# Side-chain swaps in an antibody Fv against a Campylobacter PemK/MazF toxin

The surface this antibody covers combines exposed loops, hydrophobic side chains on neighbouring strands, and several lysines and arginines. It belongs to a PemK/MazF family toxin from a type II toxin-antitoxin system of Campylobacter upsaliensis. All structures and binding outcomes here are computed from models of the complex, not measured.

Target sequence: MILTRQGEIWLVNFYPSVGSEIQKLRPAVIVDDDSLATKMQNIRFIIPITSWRDKFDKHKAFIKIDSNQANGLSNTSAFSIKQAKYASLTRFHKKIGFVEQDLIIKLHERFIYFLNPYLKIVDSRFN

Starting Fv: VH: QVQLQQSDAELVKPGASVKISCKASGYTFTDDDMHWAKQKPEQGLEWIGYIDPEDGEAKYNEKFKGKATLTADKSSSTAYMQLNSLTSEDSAVYFCKRDNTIHWGQGTTLTVSS VL: DIQMTQSPASLSVSVGETVTITCRASENVRYTLAWYQQKQGKSPQLLVYAIDILVDGVPSRFSGSGSGTQYSLKINSLQSEDFGSYYCQHNPGNLITFGGGTRLEIK

The predicted pose of the binder on its target:
Amino acid sequence: MILTRQGEIWLVNFYPSVGSEIQKLRPAVIVDDDSLATKMQNIRFIIPITSWRDKFDKHKAFIKIDSNQANGLSNTSAFSIKQAKYASLTRFHKKIGFVEQDLIIKLHERFIYFLNPYLKIVDSRFN
Amino acid sequence: QVQLQQSDAELVKPGASVKISCKASGYTFTDDDMHWAKQKPEQGLEWIGYIDPEDGEAKYNEKFKGKATLTADKSSSTAYMQLNSLTSEDSAVYFCKRDNTIHWGQGTTLTVSS
Amino acid sequence: DIQMTQSPASLSVSVGETVTITCRASENVRYTLAWYQQKQGKSPQLLVYAIDILVDGVPSRFSGSGSGTQYSLKINSLQSEDFGSYYCQHNPGNLITFGGGTRLEIK
Repeated sequence: MILTRQGEIWLVNFYPSVGSEIQKLRPAVIVDDDSLATKMQNIRFIIPITSWRDKFDKHKAFIKIDSNQANGLSNTSAFSIKQAKYASLTRFHKKIGFVEQDLIIKLHERFIYFLNPYLKIVDSRFN
Repeated sequence: QVQLQQSDAELVKPGASVKISCKASGYTFTDDDMHWAKQKPEQGLEWIGYIDPEDGEAKYNEKFKGKATLTADKSSSTAYMQLNSLTSEDSAVYFCKRDNTIHWGQGTTLTVSS
Repeated sequence: DIQMTQSPASLSVSVGETVTITCRASENVRYTLAWYQQKQGKSPQLLVYAIDILVDGVPSRFSGSGSGTQYSLKINSLQSEDFGSYYCQHNPGNLITFGGGTRLEIK
């Protein structure tokens, strides 16, 4: 059983396993609430991370992140917000890092923007 | 069931151009970047560049800018690499490779000879 | 613009020996280090990715290790089918670099 926390970045298999075929491993960040996640479901809500491309600049569907020692990314990257999905813990291969809560809140805000751009997140830690 | 089928070996003269194809099947062609690599006889692998088949954006190893041009045709699920101004240094086996997977094309041998 | 320096360039060994091939990166490559095996006339075959994860079906006698700038592929109790060329690769998703290769020959 894999223990996971919101904000962790994992290498996740995005293709179904078929016989002896290699997995397609890409980094992704866990963004769902830890207390609402349950072991019995064995799933987490993730946002995939891809290499940065200049065409992503100023697009709401992408949030840029520079690589650093804490997040474990190997190049300048982007969160691909519209590709957020639930993934089975069986697809999680290796934890490579994590991101801070401020970035998680930004990811939540951007995801909610695509659902309902008039809603706002209030971060109770700061008021 | 995933297959990357490359075009046949080519024998060409110096100064000519060649276009090598890589036909993909068994997956959604636009889901993954297509990479290209060069291998001269008895030598190592060199990365040439990649193309995003969704929008045609390509990125090149600086060494191959001006030498190689990468394109993709969504309707035929085929990636292409054109090599220009051929010299004997371009004689090699060229591979296509699906990004972040184990899938390689079988290789295309290019021989540049007078 | 990361350089990958692979050693040795060639190695003659007997079946049953243990072999270690090394790859030194000019910078920290974090998790984006892979190892390929290539038989003559064939496409490269991925053995190890993310430093130490074996591709399904690769024999357990292969193992990858390392961190920072130093990485190794180890082959325990070498078998006759293991002869060929080996390459390390750095693939962070933008610029790919291969090591110069190691040719593993039967003594």

Heavy- and light-chain residues carry the prefixes H: and L:, and target residues carry none. Numbering is sequential along each chain. Every step is compared with the template, the best design up to that point.

## 1. L:A50V

L:A50, in CDR-L2, hydrogen-bonds to K94 through its backbone. Valine here is predicted to boost binding, and the variant becomes the template.

L:V50 rests against L25, while H:R98 and H:H103 gain hydrogen bonds to the backbone of V18 and G19. The added hydrophobic contact and loop bonds probably outweigh the loss of light-chain contacts with K94.

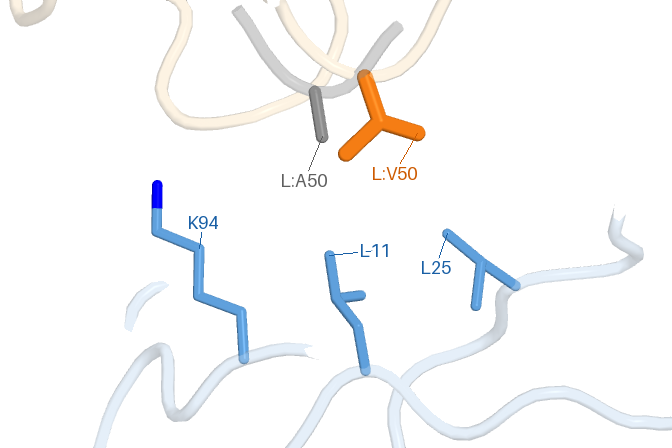
L:A50V near L11, L25 and K94, with the old side chain in gray, the new one in orange and target residues in blue. Each close-up shows one of several predicted models, with close polar atoms joined by dashes; the description keeps to bonds found in a majority of the models.

## 2. H:N100S

H:N100, in CDR-H3, only grazes S20 and I22. With serine, predicted binding is reduced, so the template is kept.

H:S100 touches K24, but H:H103 no longer nestles against G19. Poorer seating on that loop may be the cost.

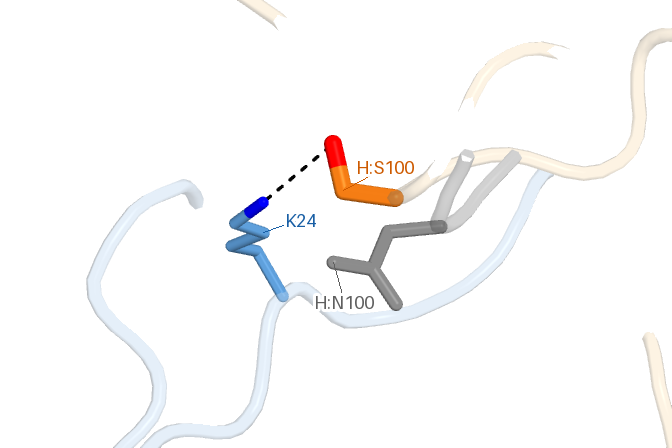
H:N100S beside K24.

## 3. L:P92E and L:G93Y

In CDR-L3, L:P92 lies against S74 and N75 and forms backbone hydrogen bonds with them, while L:G93 brushes S51 and N75. The modelled interface deteriorates sharply after the double swap, which is discarded.

No reliable binding arrangement emerges. Proline and glycine both shape a backbone, so larger replacements could distort or crowd the loop, though their effects cannot be separated.

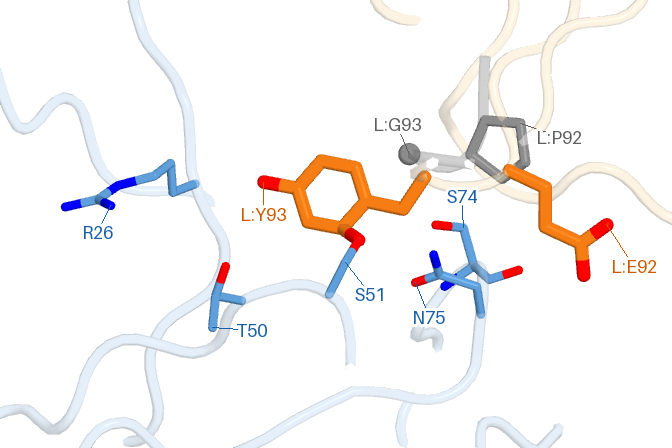
L:P92E and L:G93Y with R26, T50, S51, S74 and N75.

## 4. H:E54K and L:Y31W

H:E54, in CDR-H2, has no lasting target contact, whereas L:Y31, in CDR-L1, covers L11 and I96. Predicted binding is essentially unchanged, and the template stands.

H:K54 also stays clear of the target. L:W31 retains the hydrophobic contacts, reaches P27 and hydrogen-bonds to the G72 backbone. The patch seems to accept a larger ring, with no net benefit in this pairing.

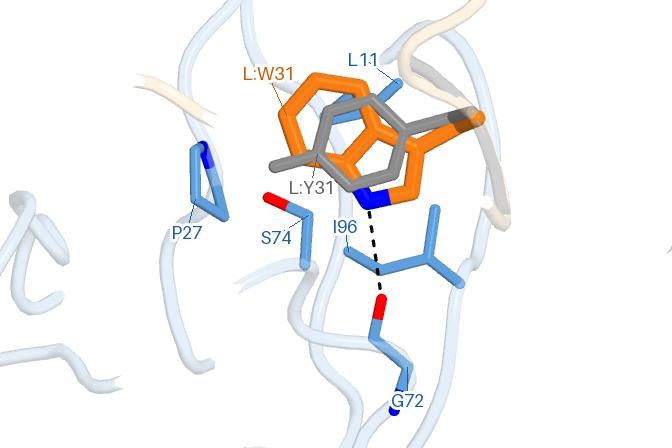
L:Y31W among L11, P27, G72, S74 and I96.

## 5. H:E57D and H:A58T

In CDR-H2, H:E57 forms a salt bridge with R53, and H:A58 makes no steady contact. The variant is predicted to bind more tightly, and both swaps are carried forward.

H:D57 sits against K55, and H:Y50 now meets R53. L:P92 moves its backbone hydrogen bonding from S74 and N75 to S51. The shorter acid may fit this basic patch better, although H:T58, still away from the target, could contribute indirectly.

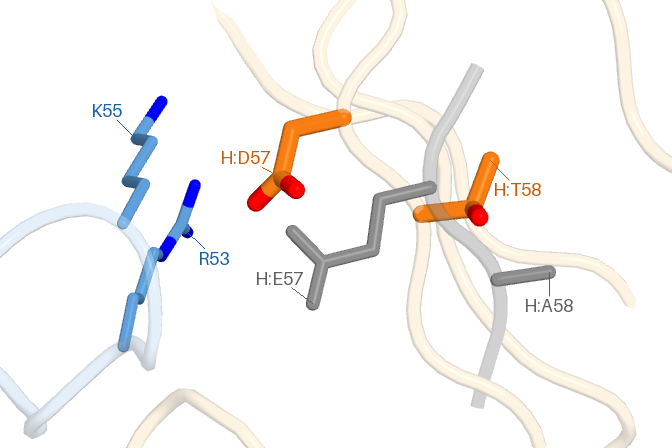
H:E57D and H:A58T near R53 and K55.

## 6. L:V55A

L:V55, in CDR-L2, leans on I22. Trimming it to alanine is predicted to diminish binding, and valine is retained.

L:A55 scarcely reaches I22. New contacts elsewhere apparently fail to compensate for less cover over this hydrophobic side chain.

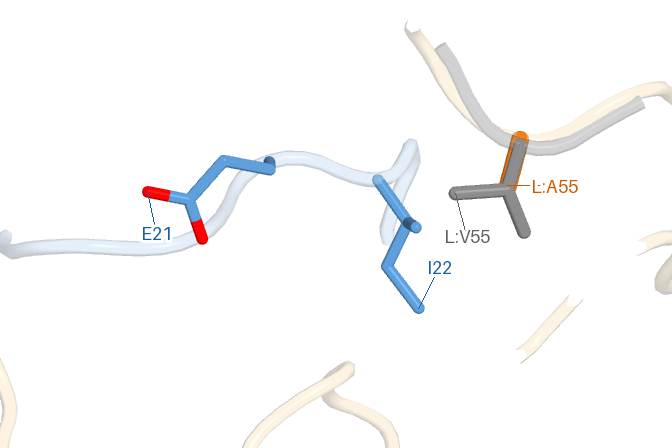
L:V55A beside E21 and I22.

## 7. H:N100D and H:I102G

H:N100 lightly touches S20, I22 and K24, and its CDR-H3 neighbour H:I102 rests on E21. The modelled interface improves, making this variant the template.

H:D100 forms a salt bridge with R26, while H:G102 has no persistent contact. H:V2 meets G19, L:Y31 reaches P27 and the L:G93 backbone bonds to R53, although H:D52 loses its salt bridge to R53. The new charge pair is a plausible cause, but glycine may also help the loop settle.

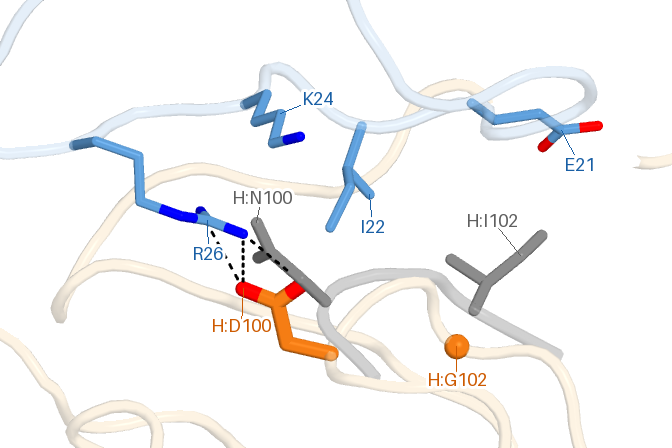
H:N100D and H:I102G with E21, I22, K24 and R26.

## 8. L:P92Y

L:P92 now bonds to S51 through its backbone and lies against N75. The tyrosine variant is predicted to bind more weakly and is set aside.

L:Y92 and nearby light-chain residues engage S74, but H:Y50 loses R53 and H:D52 loses its salt bridge to K55. Proline may hold CDR-L3 in a shape that lets the heavy chain reach the basic patch.

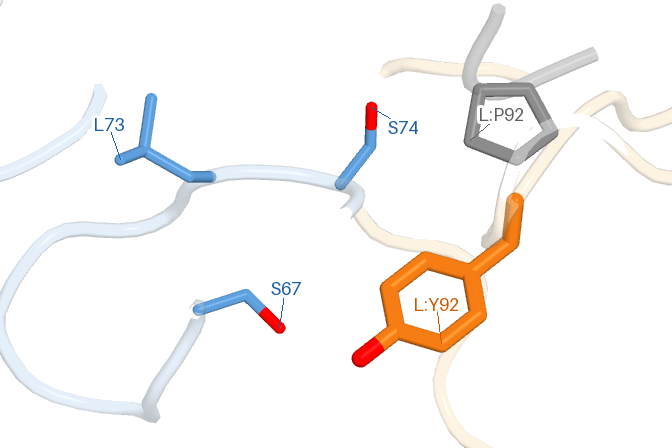
L:P92Y near S67, L73 and S74, with the old binder laid onto the new pose.

## 9. H:Y27H and H:T101A

H:Y27, in CDR-H1, contacts V18, and H:T101, in CDR-H3, contacts S20. Together the swaps reduce predicted binding, and neither is kept.

Both smaller residues lose steady contact, and the hydrogen bonds from H:R98 and H:H103 to the V18 and G19 backbone disappear. A looser hold on this loop is the likely reason, and either swap could be responsible.

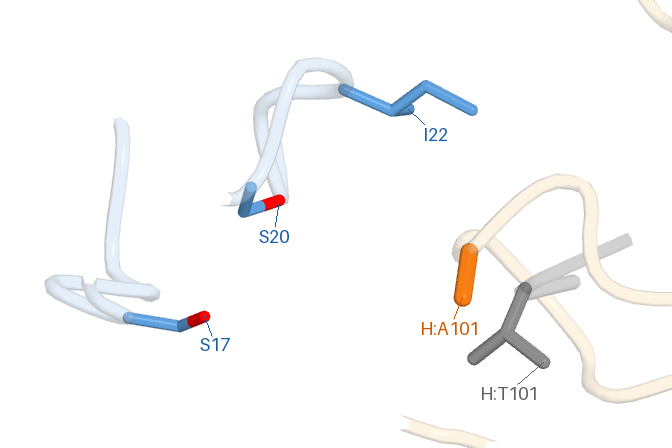
H:T101A with S17, S20 and I22.

## 10. H:D57P and L:V55P

H:D57 adjoins K55, and L:V55 adjoins I22. Introducing both prolines is predicted to diminish binding greatly, so the template stays.

Neither proline keeps a stable contact, the Fv shifts on the target, and contacts with V18 and G19 are lost. Removing an acid and a hydrophobic contact while constraining both loops offers several possible causes.

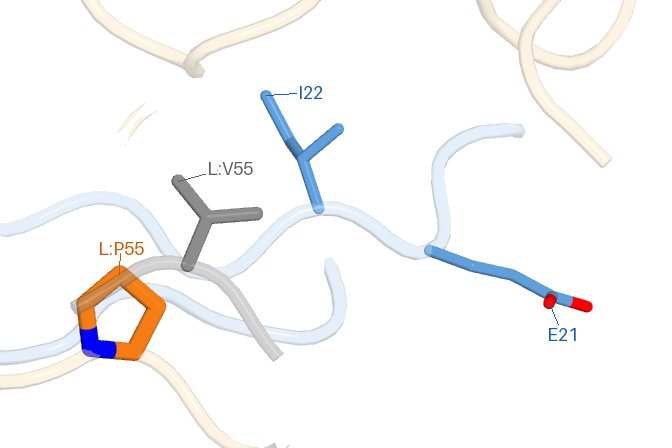
L:V55P beside E21 and I22.

## 11. H:D32E

H:D32, in CDR-H1, makes only slight contact with S17. The modelled interface deteriorates with glutamate, and the swap is dropped.

H:E32 hydrogen-bonds to Y15 and forms a salt bridge with K24. However, H:R98 turns from the V18 backbone to Y15, and H:V2 and H:Y27 leave G19 and V18. The new polar contacts seem a poor exchange for that grip.

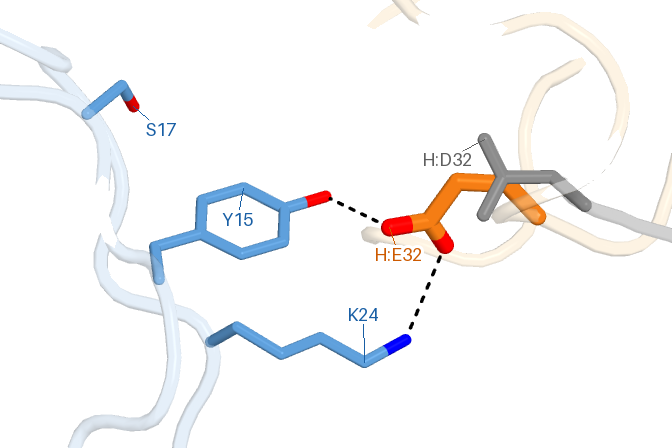
H:D32E with Y15, S17 and K24.

## 12. H:D57N

The carboxylate-bearing H:D57 lies against K55. With asparagine, the Fv is predicted to bind far more weakly, so aspartate remains.

H:N57 has no steady partner, H:Y50 loses its hydrogen bond to R53, and the distant H:V2 and H:Y27 contacts lapse. Because the two side chains are nearly the same size, the negative charge probably matters beside R53 and K55.

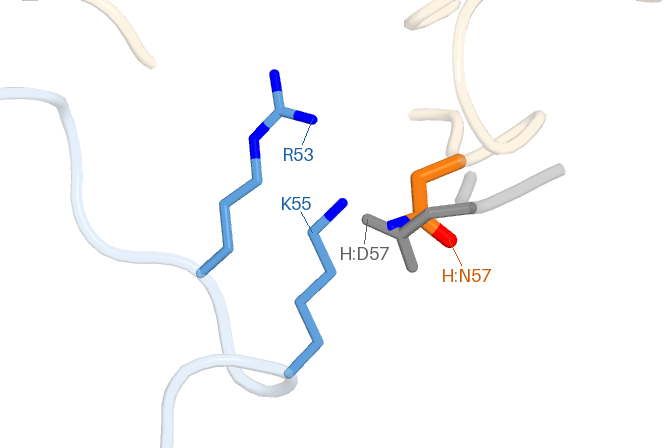
H:D57N near R53 and K55.

## 13. H:G26N and L:Y31F

H:G26, in CDR-H1, skims V18, while L:Y31 covers L11, P27 and I96. Predicted binding stays about level, and the template is not replaced.

H:N26 remains marginal, L:F31 keeps the same hydrophobic partners, and L:V29 and L:T32 gain hydrogen bonds to S74. Alongside step 4, this suggests that the ring at L:31 matters more than its hydroxyl.

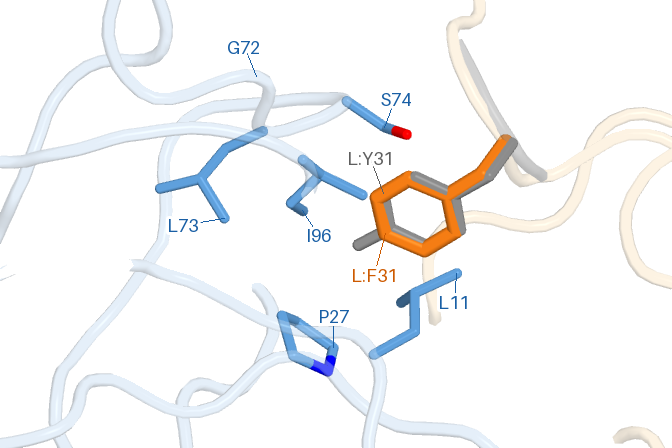
L:Y31F among L11, P27, G72, L73, S74 and I96.

## 14. H:D100N and L:P92T

H:D100 pairs with R26, and L:P92 contacts S51 and N75. Predicted binding is reduced, and both swaps are discarded.

H:N100 merely brushes I22, leaving the R26 salt bridge broken. L:T92 moves to S74, and as in step 8, the contacts of H:Y50 with R53 and H:D52 with K55 are lost. That recurring pattern implicates removal of the proline, though the missing acid may contribute too.

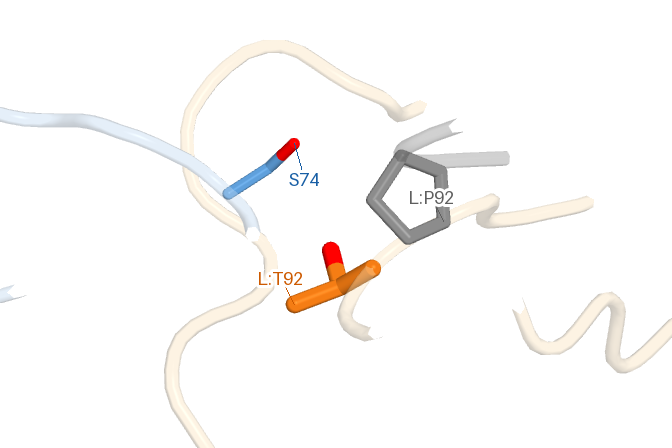
L:P92T beside S74, with the old binder laid onto the new pose.

## 15. H:T101F

H:T101 sits against S20. Phenylalanine is predicted to diminish binding, so threonine is kept.

H:F101 spreads across S17, S20 and K24, but H:Y27 loses V18. The bulky ring may suit these polar neighbours poorly and displace the loop.

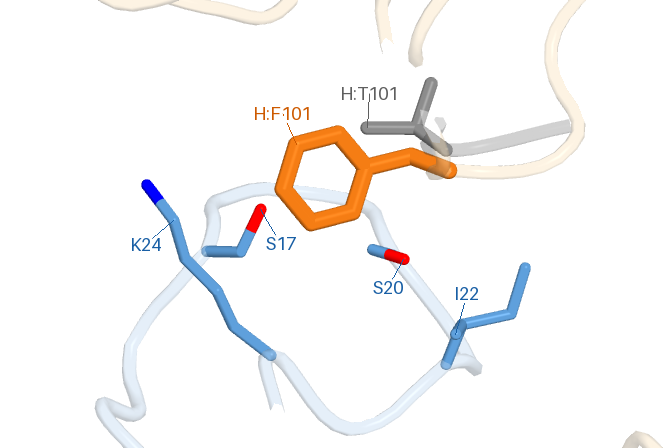
H:T101F with S17, S20, I22 and K24.

## The final design and what the target favors

The best design comes from step 7 and carries L:A50V, H:E57D, H:A58T, H:N100D and H:I102G. It is predicted to bind far more tightly than the starting Fv, with a confidently modelled interface.

Final Fv: VH: QVQLQQSDAELVKPGASVKISCKASGYTFTDDDMHWAKQKPEQGLEWIGYIDPEDGDTKYNEKFKGKATLTADKSSSTAYMQLNSLTSEDSAVYFCKRDDTGHWGQGTTLTVSS VL: DIQMTQSPASLSVSVGETVTITCRASENVRYTLAWYQQKQGKSPQLLVYVIDILVDGVPSRFSGSGSGTQYSLKINSLQSEDFGSYYCQHNPGNLITFGGGTRLEIK

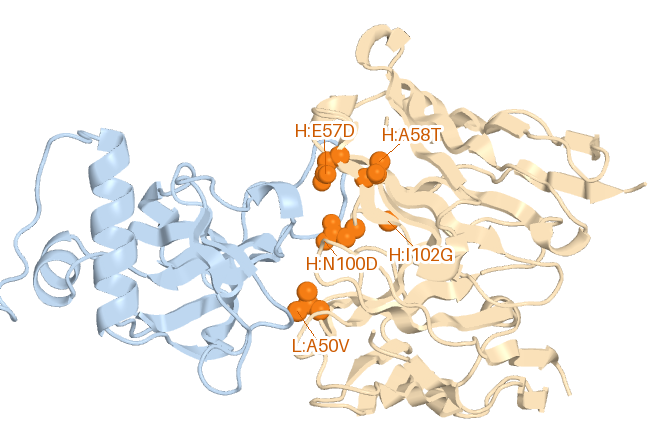
The whole final complex, with the target in pale blue, the binder in pale orange and side chains that differ from the start as orange spheres.

The predictions favor acids facing the target's basic residues: H:D33 at R53, and H:D52, H:D55 and especially H:D57 at K55. H:D100 pairs with R26, although its benefit is never isolated. They also favor valines at L:50 and L:55 against L25 and I22, and an aromatic ring at L:31 over L11, P27 and I96, where tyrosine, phenylalanine and tryptophan appear interchangeable.

The loop from V18 to S20 seems best held by H:V2, H:Y27, a compact threonine at H:101, and hydrogen bonds from H:R98 and H:H103 to its backbone. In CDR-L3, the models favor keeping L:P92 and, less certainly, L:G93. They disfavor neutralizing H:D57, shrinking L:V55, and introducing longer or bulkier side chains whose new contacts come at the expense of the hold on V18 or the basic patch.